Q: What is the target?

A: An S24/S26A/S26B/S26C peptidase domain protein from Alphaproteobacteria, possibly just one domain of it.

Q: Here is its sequence: MNMTIINLGQITAGFPSPAADHEHNRLDLLQKLVKKPASTFVFEVQGVSMIQAGIMPGAWLVVDRSITPRNGHTVVAVVNSEFTVKRFGYQDGHPALFSANKKYAPILFKEFDELEIWGVATYCINPLV

And here is the starting nanobody, numbered sequentially: QVQLVESGGGLVQPGGSLRLSCAASGFTIDFKILSWVRQAPGEGFEWVSSISYSSSTRDGDSAKGRFTTSRDDAKNTLYLQMSNLQPEDTGVYYCATGGRKLLFSGRASWGQGTQVTVSS

The two are predicted to dock like this:
Amino acid sequence: MNMTIINLGQITAGFPSPAADHEHNRLDLLQKLVKKPASTFVFEVQGVSMIQAGIMPGAWLVVDRSITPRNGHTVVAVVNSEFTVKRFGYQDGHPALFSANKKYAPILFKEFDELEIWGVATYCINPLV
Amino acid sequence: QVQLVESGGGLVQPGGSLRLSCAASGFTIDFKILSWVRQAPGEGFEWVSSISYSSSTRDGDSAKGRFTTSRDDAKNTLYLQMSNLQPEDTGVYYCATGGRKLLFSGRASWGQGTQVTVSS
């Protein structure tokens, strides 16, 4: 069963003509968000460490385990057996996990500290109500 | 799929040298700690060495002074250069993700191993 979701165009411009556009303005949201279903997972975010990157408590985070992490990516990492959502990067040549919240310091990893990047976040779906 | 494949093992005379390779696929090794572990016949696993993401190494007692661990992140490959090999070095050599403490946690990925035999 497919739900019909109508794309009405840009919010700051007039809407497209309903008669011409309705036949071609259907959106399969799941297909847009999930390009590789076998490697894609969803987490519900808890906490506020990424709030200044627009990732709110209660958001759904779409995560793809097939993507190689790169500097600047938002990731789900495993640190001391706990999942955490951070921005992956480097500080002074060492791997580091950065928060997007001024109240939280970066998590720095010494030479032989374990850092496991579980997957790379591709979308964040924040609840607004 | 995460996979590690060791190669370079074989038969060598006492005092000889071998270079083992561990090719990784399905993930990049760029920021990971990697280890070599060995198992002699009839014995448990012995940690040989670990290498950090910056190529700093920690060696087990059996490896000090004789084995050099290195990595080539561009080739996604871990190496173990073994020298002055002795019969007690005989065993199956494995590479694994993680440092010494992670090796048996269920979160480490292990290769299938390569046989090293030191015999006259």
């Amino acid at each position: 069963m497919n739900m019909t979701i109508i794309n009405l165009g840009q919010i700051t411009a007039g809407f497209p003509s309903p008669a011409a556009d309705h036949e071609h303005n259907r959106l399969d949201l799941l297909q847009k968000l999930v390009k590789k279903p076998a490697s894609t997972f969803v987490f519900e975010v808890q906490g506020v460490s990424m709030i200044q990157a627009g990732i709110m408590p209660g958001a759904w985070l779409v995560v793809d385990r097939s993507i190689t992490p790169r500097n600047g990516h938002t990731v789900v990492a495993v640190v001391n057996s706990e999942f955490t959502v951070k921005r992956f990067g480097y500080q002074d040549g060492h791997p580091a996990l950065f928060s997007a919240n001024k109240k939280y310091a970066p998590i720095l990893f010494k030479e032989f500290d374990e850092l496991e990047i579980w997957g790379v976040a591709t979308y964040c779906i924040n609840p607004l109500v | 799929q995460v996979q590690l494949v060791e190669s370079g093992g074989g038969l060598v005379q006492p005092g000889g040298s071998l270079r083992l390779s561990c090719a990784a696929s399905g993930f990049t090794i760029d920021f990971k700690i990697l280890s070599w572990v060995r198992q002699a016949p009839g014995e448990g696993f012995e940690w040989v060495s670990s290498i950090s993401y910056s190529s700093s190494t920690r060696d087990g007692d059996s490896a000090k002074g004789r084995f050099t661990t290195s990595r080539d992140d561009a080739k996604n490959t871990l190496y173990l250069q073994m020298s002055n090999l002795q019969p007690e070095d005989t065993g199956v050599y494995y590479c694994a993700t993680g440092g010494r403490k992670l090796l048996f946690s269920g979160r480490a990925s292990w290769g299938q191993g390569t046989q090293v035999t030191v015999s006259s």

Where does it sit?

A: Against the target's C-terminal strand and nearby loops, where hydrophobic and acidic residues mix. All structures and outcomes here are model predictions, plausible but unverified. Each candidate is compared with the reference, the best design so far.

Q: In the binder's CDR2, Y53 touches the target's H94, P95 and E111, hydrogen-bonding to H94 and the F109 backbone. Is Y53F a predicted gain, loss or wash?

A: A wash. Both hydrogen bonds go but the packing stays, suggesting the hydroxyl is dispensable.

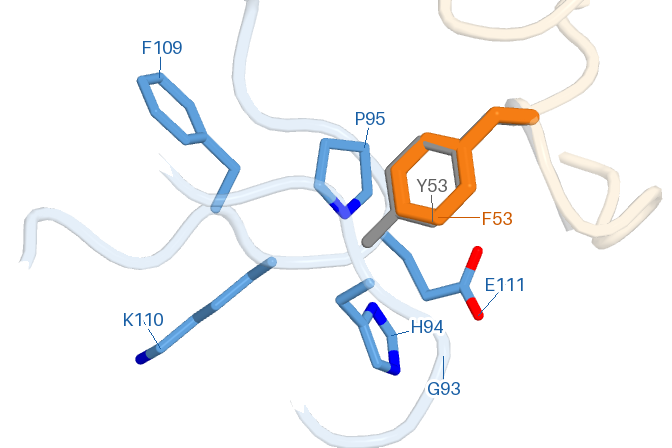
Y53F near target H94, P95, F109 and E111, with the old side chain gray, the new orange and target residues blue. Throughout, dashed lines are the polar contacts of just the one model drawn; only those that persist from model to model count as bonds in the text.

Q: CDR1's F31 contacts target P69, F88 and I117, and CDR2's R58 contacts F112. Does combining F31R, Y53F and R58K give a better predicted binder?

A: No, a far poorer one, without a reliable pose. Putting F31R's charge into a hydrophobic patch is suspect, though not isolated here.

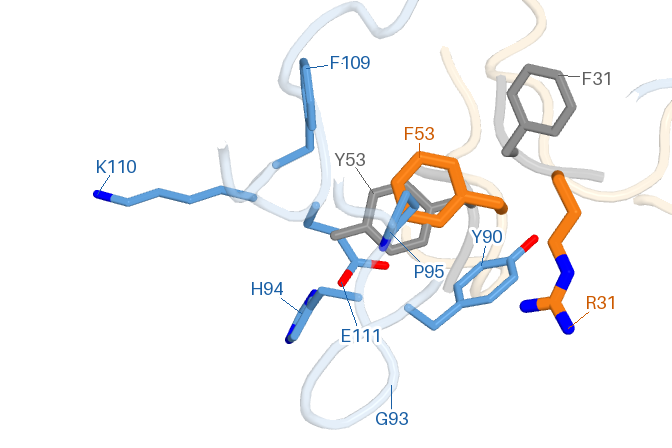
Y53F and F31R with target H94, P95, F109 and E111.

Q: CDR2's S54 hydrogen-bonds to target E111. Tell me if S54G compromises predicted binding.

A: No, it is essentially intact. Glycine only grazes E111, and binder S56 leaves F112, so both contacts seem peripheral.

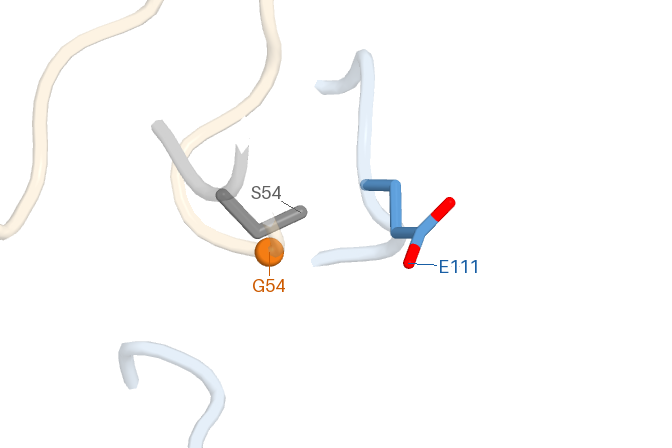
S54G beside target E111.

Q: CDR1's G26 has no steady contact. With G26Y, is predicted binding stronger or weaker?

A: Much stronger, making this the reference. Y26 lies against target A38, and binder F27 meets R65. T28 moves from T68 to S66 and forms a backbone hydrogen bond with R65, while S56 leaves F112. The ring probably adds an anchor that reseats CDR1.

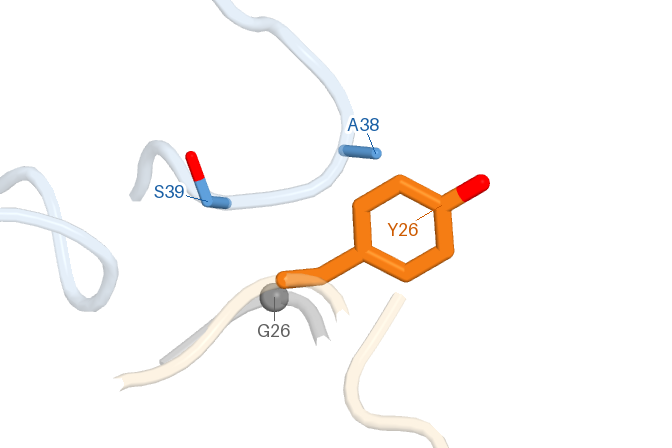
G26Y by target A38 and S39, with the old binder overlaid on the new pose.

Q: CDR3's G99 skims target E114. Does G99K sacrifice predicted strength?

A: Yes. K99 hydrogen-bonds to the F112 backbone and binder K101 forms a salt bridge with E114, but I33 loses E114. Lysine may crowd this spot.

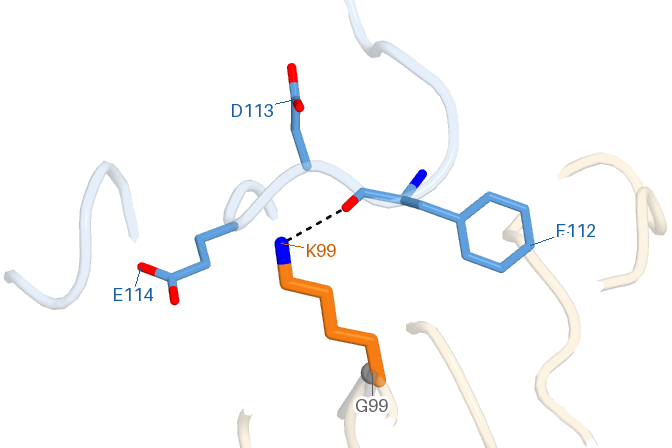
G99K with target F112, D113 and E114.

Q: CDR1's T28 touches target S66 and bonds to the R65 backbone. Is T28V a modelled gain, loss or wash?

A: A gain, and the new reference. Valine keeps both contacts and adds I67, although binder D30 loses a hydrogen bond to T68 and I33 leaves E114. A methyl likely suits I67 better than a hydroxyl.

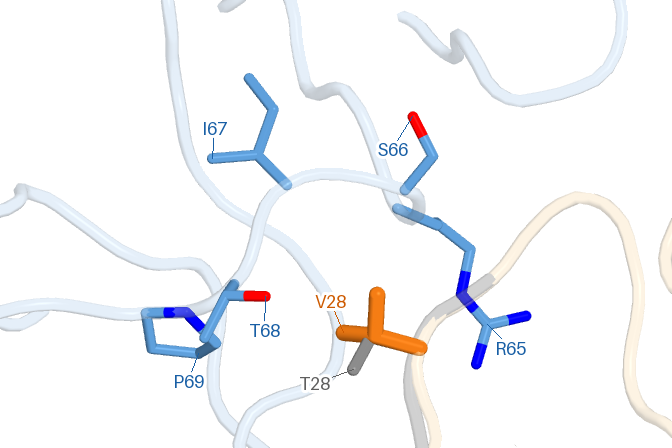
T28V along target R65 to P69.

Q: CDR1's I33 rests on target F112. Is the I33N candidate predicted to beat the reference?

A: No, they are on par. Asparagine keeps F112 and hydrogen-bonds to the D113 backbone, while binder D30 meets T68. The bond perhaps offsets the lost hydrophobicity.

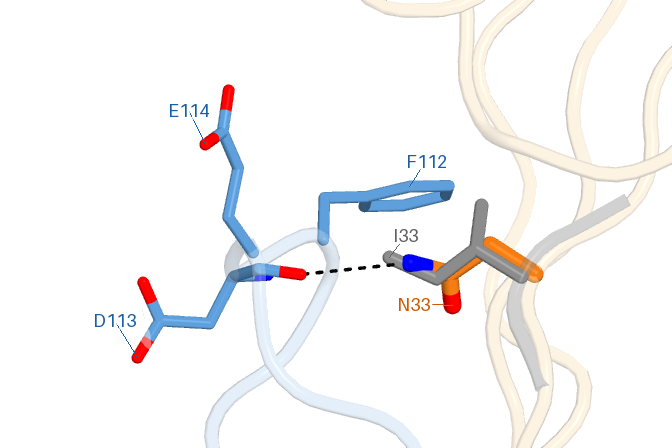
I33N with target F112, D113 and E114.

Q: CDR1's D30 brushes target T68, P69 and I117. Does D30Q compromise predicted binding?

A: Yes. Glutamine grazes only T68. Such faint contacts hardly explain the drop.

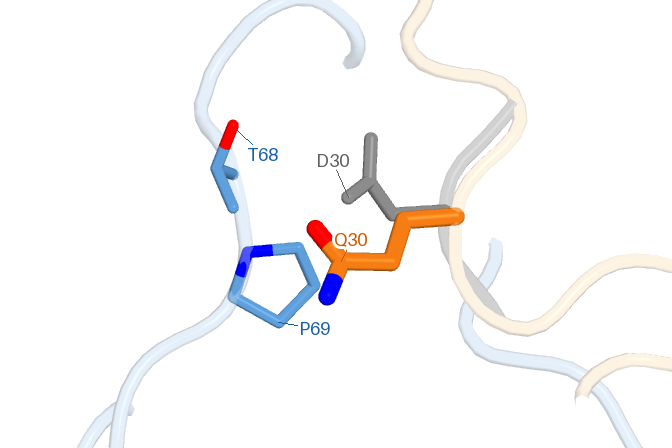
D30Q near target T68 and P69.

Q: CDR2's T57 just reaches target F112. Would T57R be expected to bind more strongly or weakly?

A: Neither. Arginine also only brushes F112, apparently finding no partner for its charge.

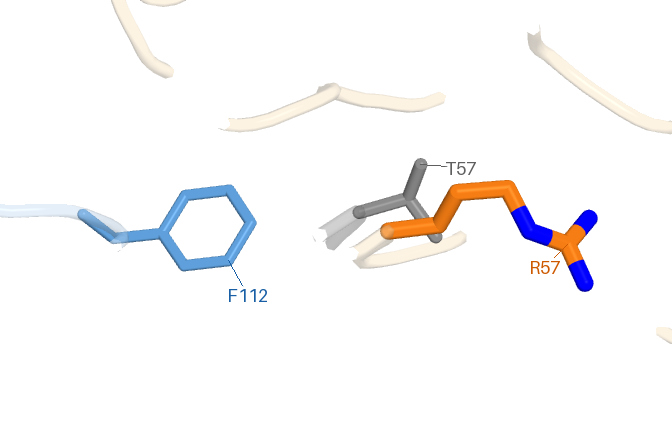
T57R beside target F112.

Q: Y26 touches target A38, V28 holds R65 through I67, and CDR3's R107 touches S81 and bonds to its backbone. Do Y26W, V28D and R107N together sacrifice predicted strength?

A: Yes, severely, and no dependable pose emerges. Aspartate beside hydrophobic I67 could be responsible, but the replacements cannot be separated.

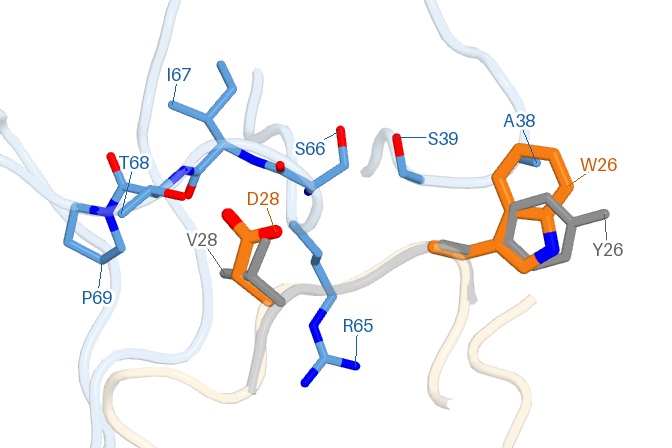
V28D and Y26W, laid onto the earlier pose, with target A38, S39 and R65 to P69.

Q: R58 leans on target F112. Is R58K alone a computed gain, loss or wash?

A: A wash. Lysine keeps the contact, probably because either long chain serves. That points further to F31R in the earlier combination.

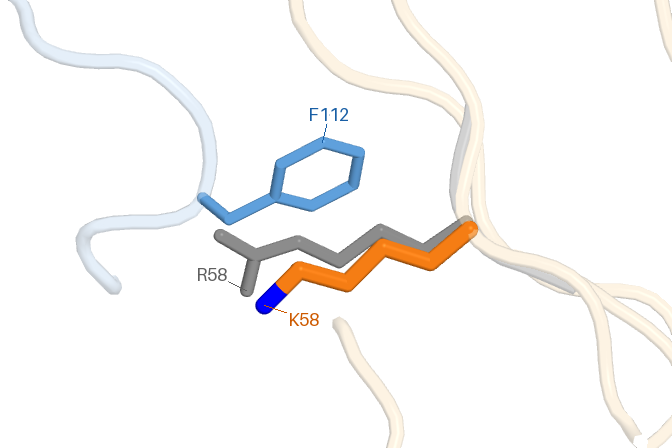
R58K beside target F112.

Q: F31 now contacts target P69, F88, P95, F109 and I117, with a backbone bond to I117. Is F31S a better predicted binder?

A: No, far poorer, with no trustworthy pose. Serine presumably leaves this hydrophobic pocket unfilled.

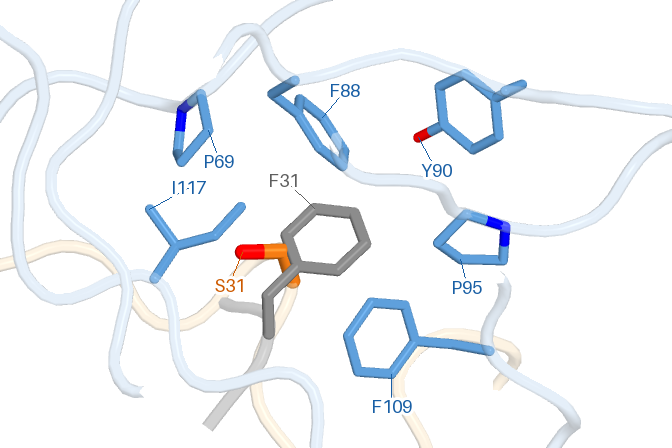
F31S among target P69, F88, P95, F109 and I117.

Q: CDR1's F27 lies against target R65. Tell me if F27W compromises modelled binding.

A: Yes, heavily. The pose shifts and tryptophan lands on T68 and P69. Y26 loses A38, and V28 loses R65 and S66. New contacts, including an R107 salt bridge to target E116, do not compensate. The larger ring seems to dislodge CDR1.

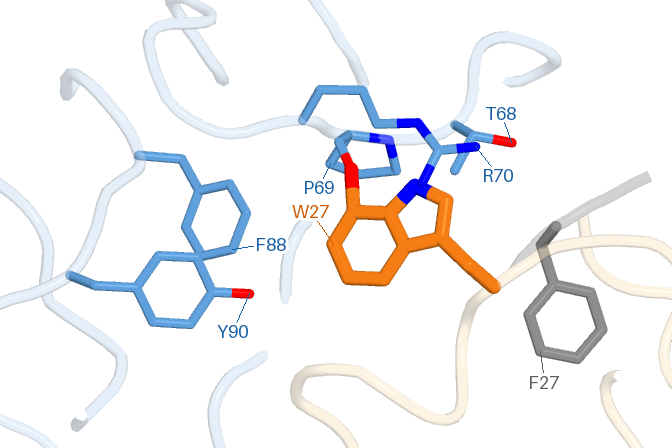
F27W with target T68, P69 and F88, the old binder overlaid on the new pose.

Q: V28 touches target S66 and I67 and bonds to the R65 backbone. With V28Y, is predicted binding stronger or weaker?

A: Much weaker. Tyrosine sits on T68 instead. Despite gains elsewhere, Y26 loses A38, F27 loses R65 and F31 loses P95. The ring is probably too bulky for valine's place.

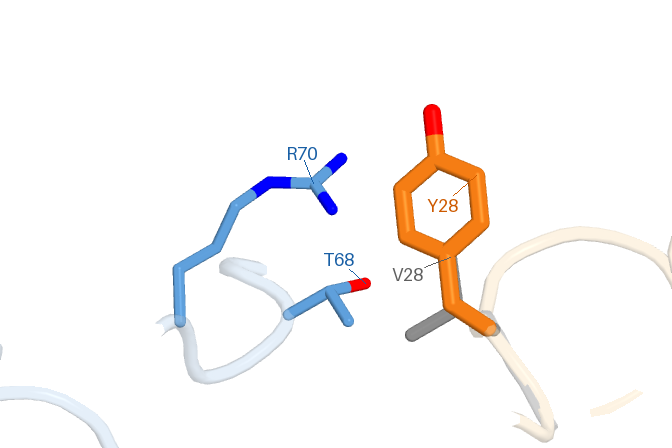
V28Y with target T68 and R70, the old binder overlaid on the new pose.

Q: V28 has those same contacts, CDR2's S56 skims target E111 and F112, and R107 holds S81. Do V28I, S56G and R107F together sacrifice predicted strength?

A: No, it improves, and this becomes the reference. I28 keeps valine's contacts and G56 has no steady ones. F107 nestles against target F43 and F83, with a backbone hydrogen bond to W118. The pose shifts: framework V2 gains A38 and F41, I33 trades F112 for E114, and K32 leaves E116 and I117. Aromatic packing is a plausible cause, but no replacement is isolated.

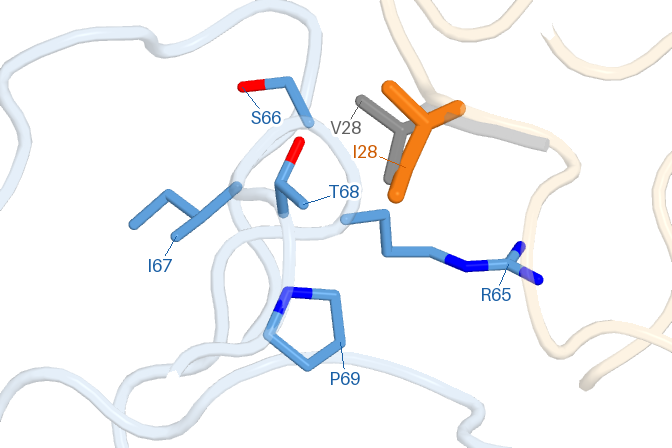
V28I along target R65 to P69.

Q: I33 now touches target E114 and E116, with a backbone bond to E116. Is I33N here a predicted gain, loss or wash?

A: A loss. Asparagine bonds to the D113 backbone again, but the pose shifts, K32 returns to E116 and I117, and V2 loses A38 and F41. Tolerance for this replacement apparently depends on the pose.

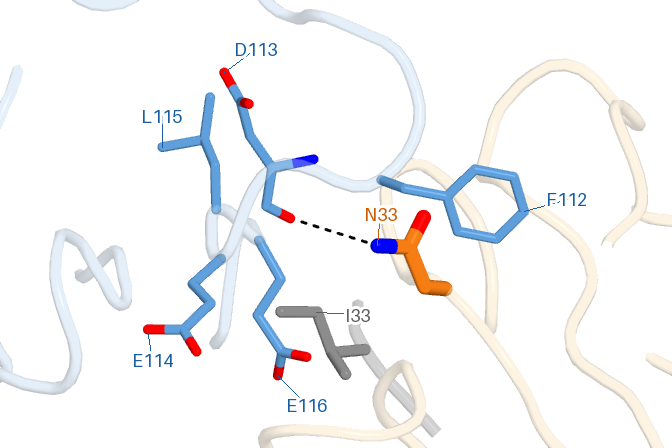
I33N along target F112 to E116.

Q: I28 holds target R65 through I67, CDR2's S50 has no steady contact, and CDR3's L102 touches V78 and F83. Do I28V, S50T and L102Y make a better predicted binder?

A: No, a poorer one. V28 keeps the contacts, T50 meets F112, and Y102 moves to E114 and E116, hydrogen-bonding to the latter. The pose shifts, costing V2's contacts and F31's backbone bond. Leaving leucine's hydrophobic patch may matter, though blame cannot be assigned.

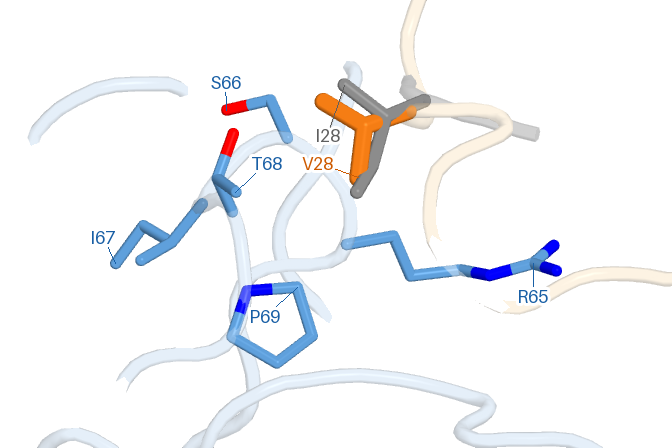
I28V along target R65 to P69.

Q: Which design is best overall?

A: The one carrying G26Y, T28I, S56G and R107F, predicted to be far better than the start, with a confident interface: QVQLVESGGGLVQPGGSLRLSCAASYFIIDFKILSWVRQAPGEGFEWVSSISYSSGTRDGDSAKGRFTTSRDDAKNTLYLQMSNLQPEDTGVYYCATGGRKLLFSGFASWGQGTQVTVSS

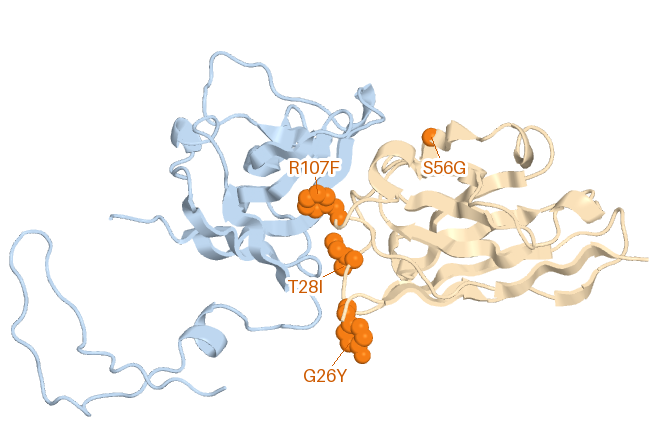
The final complex, target pale blue and binder pale orange, with changed side chains as orange spheres.

Q: What does this target want from a binder?

A: The predictions favor hydrophobic anchors of the right size. In CDR1, that means F31 in the pocket around target F88 and I117, Y26 on A38, F27 on R65, and valine or isoleucine at 28 beside I67. The final pose also uses I33 along target E114 and E116, L102 on V78 and F83, F107 on F43 and F83, and V2 on F41, though the last three are not tested singly.

CDR2 positions 53, 54, 57 and 58 look tolerant in the earlier poses. The predictions disfavor small or charged residues at 31, bulky rings at 28, tryptophan at 27, glutamine at 30 and lysine at 99. Extra hydrogen bonds or salt bridges do not appear to repay a displaced anchor.